Fitting a nanobody to a helical face of an Hpt domain

A protein surface made mostly of leucine, isoleucine and phenylalanine offers little to hydrogen-bond with, so a binder must recognize it largely by shape. Such a site, edged by a few polar groups, lies across the helices of an Hpt domain-containing protein from Flavobacterium sp. Here a nanobody is varied against it, with each variant built on the running best and compared with it. All structures and binding effects are computed, not measured, and may be mistaken.

Target sequence: MAINYNLAKVFALADGDTDFVLKIARIFVEDVPKDLKELEKAIKQKKYEEAFLFAHKIKPSLELFGMLITHDDIILIESWAQLKGKRKEIAATFDSIKIQIGKAIKEIKKDYSIQ

Starting nanobody: EVQLVESGGGLVQPGGSLRLSCAASGRTFVPLEMAWFRQAPGQEREFVAGIIVLFGLTLYADSVRGRFTNSRDNSKNTLYLQMNSLRAEDTAVYYCAATNEFVPIKKIDESKFDYWGQGTLVTVSS

Predicted starting complex, target first:
């Protein structure tokens, strides 16, 4: 059982179609790291609207992949952006998100033979 | 605040083509799924084509598979339905719909969608 993700909701969405699950997993692995890089840039540059939009874009994928702690952390990023917070306030939260997504992606690639 | 506006309907001969557009408004509105439904006179509204927005994955009713193509442009707020090889039975009012829930791909019906456009009429007649 993978520790850093859970595909139960992805299987439910795909209605048991394993090829569809694999399509979703491949897209997650390819796209989420790109969005995360844009989020990191926005945080560093204090571009609050961009930071909110990228966090908001990533958020449903985290729930769908059962990454509930990371999902809660992304909500903190959204709140920080809306309140126009200081970078110091959110740096540890962002680092945690980056680590957890990285771990989940490594596990997904291994478990589903992606790449 | 969320609005869906369809366009592109009209009169076309059998075998012809039309392209429908659905413009979505709302600065933070990012639906999880969008779909086209259609309703012919005297019939219930039926699913035509869908898209799981985050993943760009498209779904089609069997009756339109291979003839219709569901897509989004790069600006991400407009959904298109390219309709080719049109038949008389494709005559209907076409509706754009959206939801903020993930809908299982084999359980899509109108009750799953919270946001609807006003519809655009497509008439296929010789």
């Amino acid at each position: 059982m993978a520790i850093n993700y859970n595909l139960a909701k992805v299987f439910a969405l795909a209605d048991g179609d394993t090829d569809f699950v694999l399509k979703i997993a491949r897209i997650f692995v390819e796209d989420v790291p790109k969005d995360l890089k844009e989020l990191e840039k926005a945080i560093k540059q204090k571009k609050y609207e961009e930071a909110f939009l990228f966090a908001h874009k990533i958020k449903p994928s985290l729930e769908l992949f059962g990454m509930l702690i990371t999902h809660d952390d992304i909500i903190l990023i959204e709140s920080w952006a809306q309140l126009k917070g200081k970078r110091k306030e959110i740096a540890a939260t962002f680092d945690s998100i980056k680590i957890q997504i990285g771990k989940a992606i490594k596990e997904i690639k291994k478990d589903y033979s992606i790449q | 605040e969320v609005q869906l506006v369809e366009s592109g309907g009209g009169l076309v001969q059998p075998g012809g083509s039309l392209r429908l557009s659905c413009a979505a408004s709302g600065r933070t509105f990012v639906p999880l799924e969008m779909a086209w439904f259609r309703q012919a006179p005297g019939q219930e509204r039926e699913f035509v084509a869908g898209i799981i927005v985050l993943f760009g994955l498209t779904l089609y009713a069997d009756s339109v598979r291979g003839r219709f193509t569901n897509s989004r442009d790069n600006s991400k707020n407009t959904l298109y339905l390219q309709m080719n090889s049109l038949r008389a039975e494709d005559t209907a009012v076409y509706y754009c719909a959206a939801t903020n829930e993930f809908v299982p791909i084999k359980k899509i019906d109108e009750s799953k969608f919270d946001y609807w456009g006003q519809g655009t009429l497509v008439t296929v007649s010789s």

Numbering runs sequentially along each chain, not by an antibody scheme. Target residues are always identified as such, and all others belong to the nanobody.

The first variant is L32V + F55I. Leu32, in CDR1, rests on the target's Pro60, while Phe55, in CDR2, lies against the target's Ile24, Ile27 and Leu64. The pair is far less likely to bind, by the model, which finds no reliable placement for the nanobody. Both side chains stay hydrophobic but shrink, so lost reach is a plausible cause.

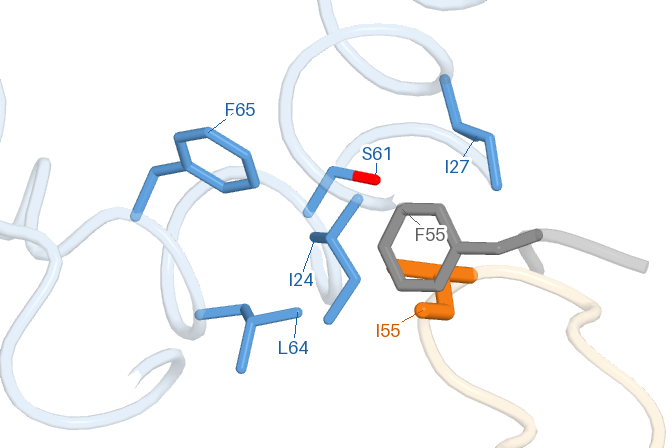
F55I beside target Ile24, Ile27 and Leu64, with the old side chain gray, the new one orange and target residues blue. The close-ups each come from a single predicted structure, whose polar contacts are dashed; the discussion ignores those that don't recur across predictions.

F55A + L59E changes the same ring along with Leu59, which touches the target's Phe20. A large reduction in affinity is expected, and again no dependable complex emerges. Alanine probably leaves a hollow, and glutamate brings a charge to an oily surface; either could be responsible.

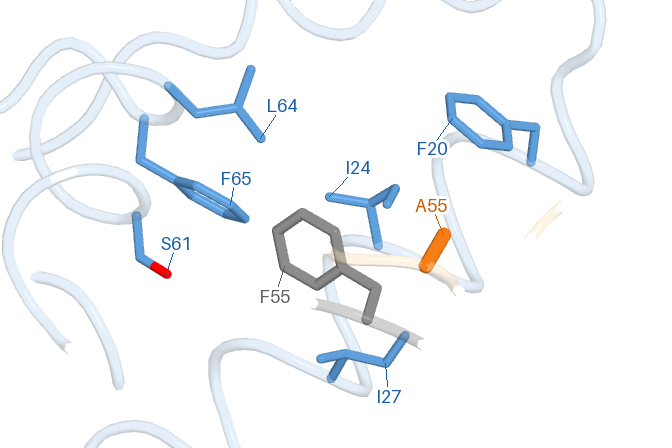
F55A near target Phe20, Ile24, Ile27 and Leu64.

In CDR3, P104G + I105P replaces a proline that grazes the target's Ala12 and Leu13, and an isoleucine that packs on the target's Ala14 and Phe20 while making a backbone hydrogen bond with target Leu13. The variant comes out far behind in the prediction, its position on the target uncertain. Glycine loosens the loop, and proline, lacking an amide hydrogen, may be incompatible with that backbone pairing.

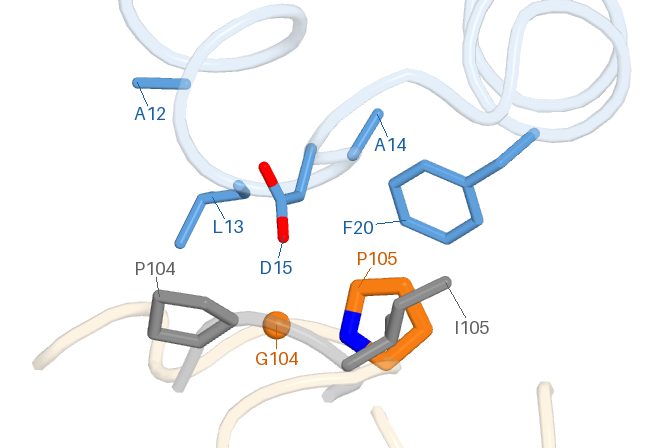
P104G and I105P alongside target Ala12, Leu13, Ala14 and Phe20.

P31L + F102Y alters Pro31, which has no lasting target contact, and Phe102, which sits on the target's Leu13, Pro60 and Leu64. By the model, binding becomes much less likely, and no trustworthy arrangement is found. A hydroxyl may be unwelcome among these nonpolar neighbors, though losing the proline could also unsettle CDR1.

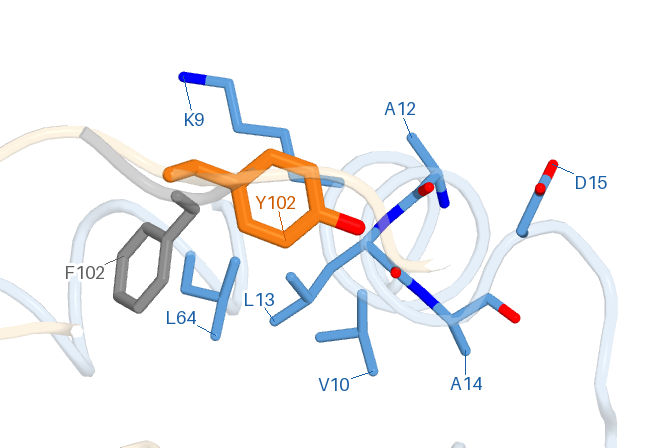
F102Y, overlaid on the starting pose, near target Leu13 and Leu64.

L54T + P104N exchanges Leu54, which leans on the target's Pro60, and the lightly touching Pro104. These swaps are expected to enhance affinity, and both enter the running best. Thr54 only brushes the target's Pro60 and Ser61, but Asn104 hydrogen-bonds to the backbone of target Ala12 and to target Asp15, against which it also packs. Ile105 gains packing on target Leu13. The amide seems well matched to this polar rim, although its contribution cannot be separated from the threonine's.

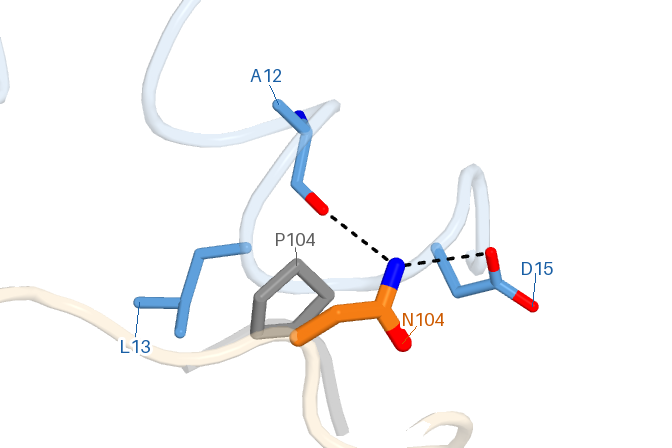
P104N with target Ala12, Leu13 and Asp15.

T54L + L57V restores leucine in place of the barely engaged Thr54 and shortens Leu57, which spans the target's Phe20, Lys23 and Ile27. This variant comes out behind in the prediction. Leu54 packs on the target's Lys57, Pro60 and Ser61, whereas Val57 reaches only target Phe20. The added contacts at 54 may not make up for those surrendered at 57.

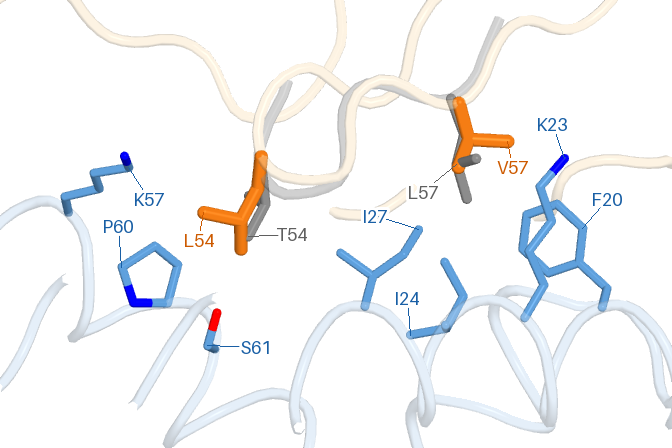
T54L and L57V among target Phe20, Lys23, Ile27, Lys57, Pro60 and Ser61.

R27K + N104I changes two polar contacts: the salt bridge from Arg27, in CDR1, to the target's Glu49, and the hydrogen bonds of Asn104. Predicted affinity falls sharply. Lys27 keeps the charge but finds no steady partner, and Ile104 packs on target Leu13 without hydrogen-bonding. Leu57 picks up target Ile24, while Ile52 loses target Leu13. New nonpolar contact appears a poor substitute for the lost polar links.

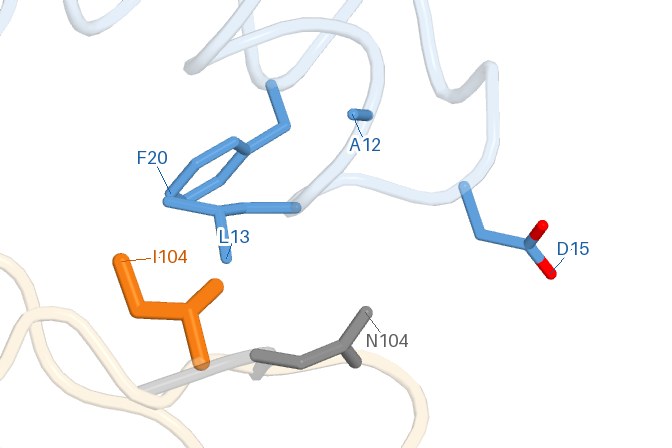
N104I beside target Ala12, Leu13 and Asp15.

F55L + F102Y edits both interface phenylalanines. In the running best, Phe55 touches the target's Phe65 as well as its Ile24, Ile27 and Leu64, and Phe102 retains its original partners. The result is much less likely to bind, by the model. Leu55 holds only target Ile24 and Ile27, and Tyr102 leaves target Pro60, on which Thr54 now packs. Leucine seems too small to cover what the ring did, and tyrosine may add to the cost.

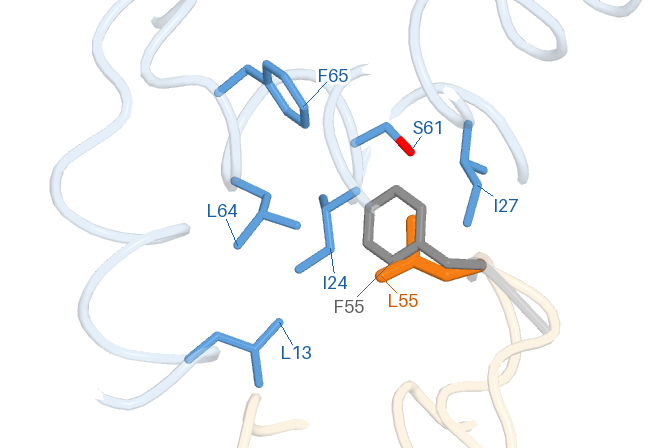
F55L facing target Ile24, Ile27, Leu64 and Phe65.

I52R + N104A replaces Ile52, a CDR2 residue against the target's Leu13 and Phe20, and the hydrogen-bonding Asn104. The prediction puts it far behind and cannot settle on a complex. Burying arginine among hydrocarbons is probably costly, and alanine's methyl cannot stand in for an amide.

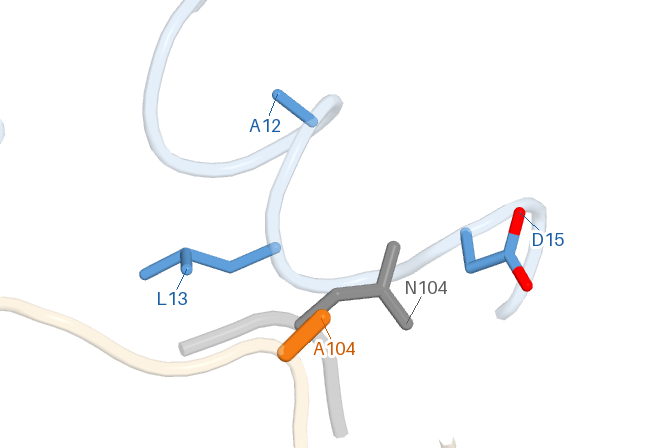
N104A next to target Ala12, Leu13 and Asp15.

L57I + T58P trades Leu57, on the target's Phe20, Lys23 and Ile27, for its isomer and replaces Thr58, which has no regular target contact. The variant is more likely to bind, by the model, and becomes the running best with both swaps. Ile57 keeps the same partners, Pro58 has none, and a salt bridge from Lys107 to target Asp15 disappears. The contacts do not explain the gain; perhaps β-branching and proline stiffen the end of CDR2 in a useful shape.

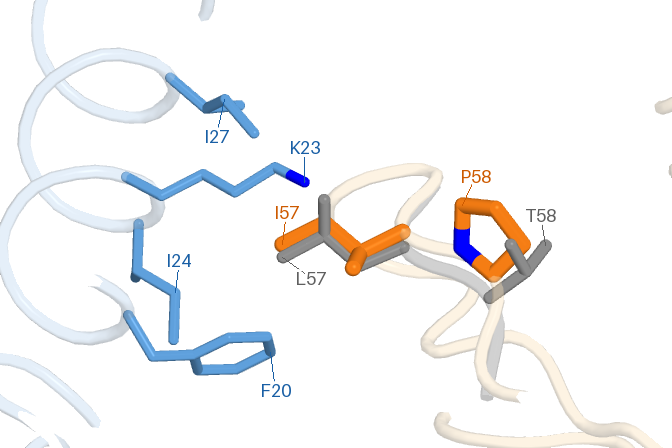
L57I and T58P near target Phe20, Lys23 and Ile27.

R27L + I105L changes the arginine paired with target Glu49 and the isoleucine that lies on target Leu13, Ala14 and Phe20. It is expected to reduce affinity greatly. Leu27 has no stable contact, Leu105 merely skims target Leu13 without the backbone bond, and Asn104 loses its bond to target Ala12. Lys106 does gain a salt bridge with target Asp17. Moving the branch point at 105 may unseat the loop, though the missing arginine could matter too.

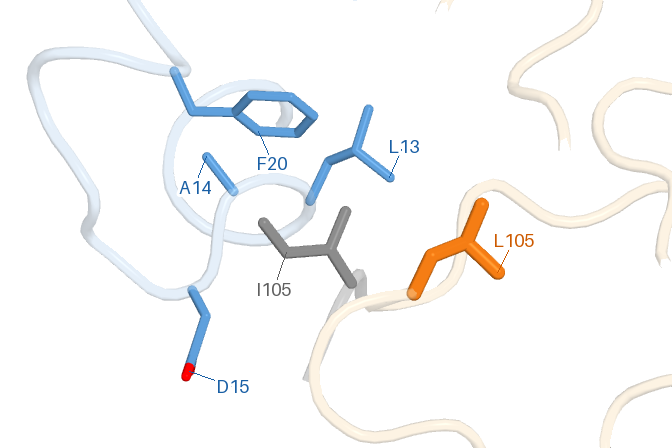
I105L by target Leu13, Ala14 and Phe20.

F102Y + I105V modifies two CDR3 residues that share target Leu13, with Phe102 also covering target Pro60 and Leu64. In the prediction it comes out behind. Val105 preserves the backbone bond and all of isoleucine's partners, which suggests that β-branching suits this position. Lys106 pairs with target Asp17 and Lys107 touches target Asp15, but Tyr102 again loses target Pro60. Tyrosine is the likelier liability, though it is never tested alone.

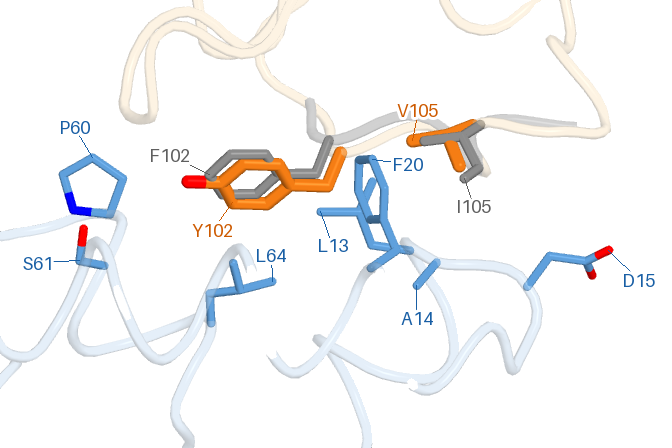
F102Y and I105V with target Leu13, Ala14, Phe20, Pro60 and Leu64.

E33Y + I57L enlarges Glu33, which just reaches target Leu13, and returns leucine to the position against target Phe20, Lys23 and Ile27. The model makes binding far less likely. Leu57 keeps those partners, while Tyr33 has no consistent contact. Ile52 loses target Leu13, and Phe102 trades target Pro60 for target Glu63. The bulky tyrosine may be displacing neighboring loops, but the leucine cannot be excluded.

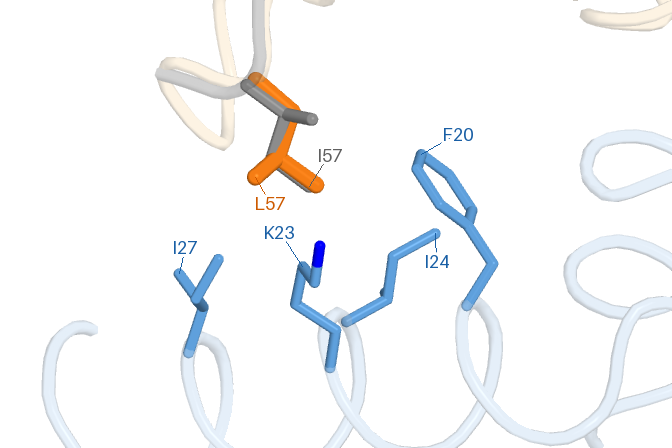
I57L against target Phe20, Lys23 and Ile27.

F55R + N104F puts a charge in place of the ring on target Ile24, Ile27, Leu64 and Phe65, and a ring in place of the amide bonded to target Ala12 and Asp15. A steep drop in affinity is expected, with no credible bound arrangement. Each swap seems to offer the opposite of the chemistry its surroundings suit.

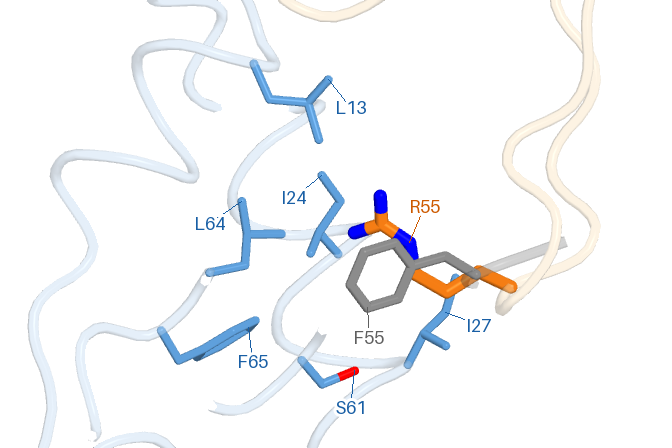
F55R, overlaid on the running best's pose, amid target Ile24, Ile27, Leu64 and Phe65.

I57F + V103T enlarges Ile57, on target Phe20, Lys23 and Ile27, and adds polarity at Val103, which grazes target Leu13. It finishes far behind in the prediction. Phe57 keeps those partners and adds target Ile24, but Leu59 loses target Phe20, and Thr103 only brushes target Ala12 and Leu13. The ring may crowd its neighbor, or threonine may disturb CDR3.

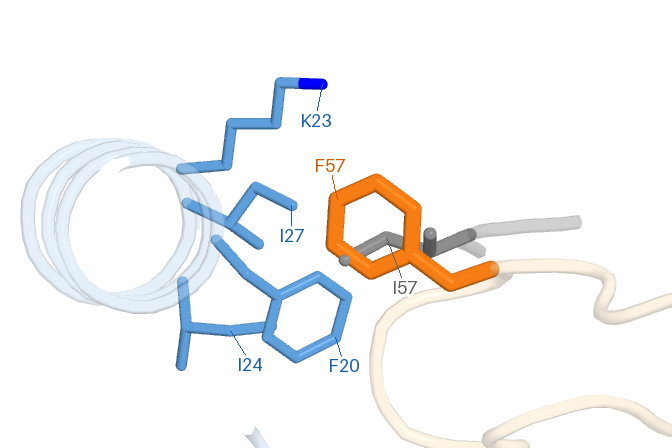
I57F among target Phe20, Lys23, Ile24 and Ile27.

The best design overall carries L54T + P104N + L57I + T58P. It comes out far ahead of the start in the prediction, with a confidently modelled interface.

Final nanobody: EVQLVESGGGLVQPGGSLRLSCAASGRTFVPLEMAWFRQAPGQEREFVAGIIVTFGIPLYADSVRGRFTNSRDNSKNTLYLQMNSLRAEDTAVYYCAATNEFVNIKKIDESKFDYWGQGTLVTVSS

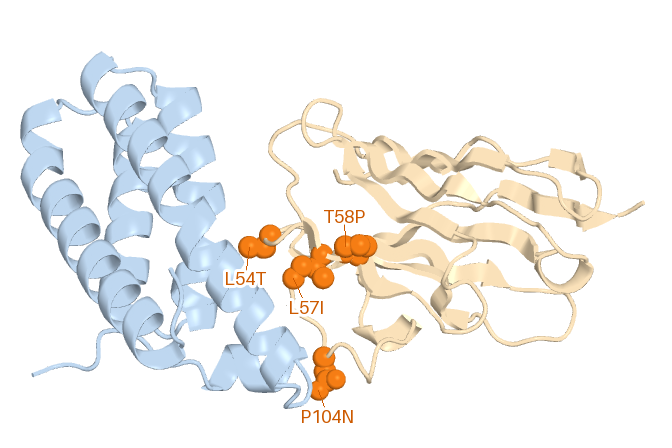
The final complex, with the target pale blue, the nanobody pale orange and the changed side chains as orange spheres.

The predictions favor a closely fitted hydrophobic center, although paired swaps leave each individual preference an inference. Phe55 covers the target's Ile24, Ile27, Leu64 and Phe65, and Phe102 its Leu13, Pro60 and Leu64. Medium aliphatic side chains at 52, 57 and 59 surround target Phe20, with Ile57 preferred in combination with Pro58. A β-branched residue at 105 keeps the backbone bond to target Leu13, and Val30 and Leu32 rest on target His56 and Pro60. At the rim, the model favors Asn104 for target Ala12 and Asp15, and Arg27 for target Glu49, while a small threonine serves at 54. It disfavors charges in the center, smaller side chains at 55, tyrosine at 102, valine or phenylalanine at 57, leucine or proline at 105, and nonpolar replacements for Asn104.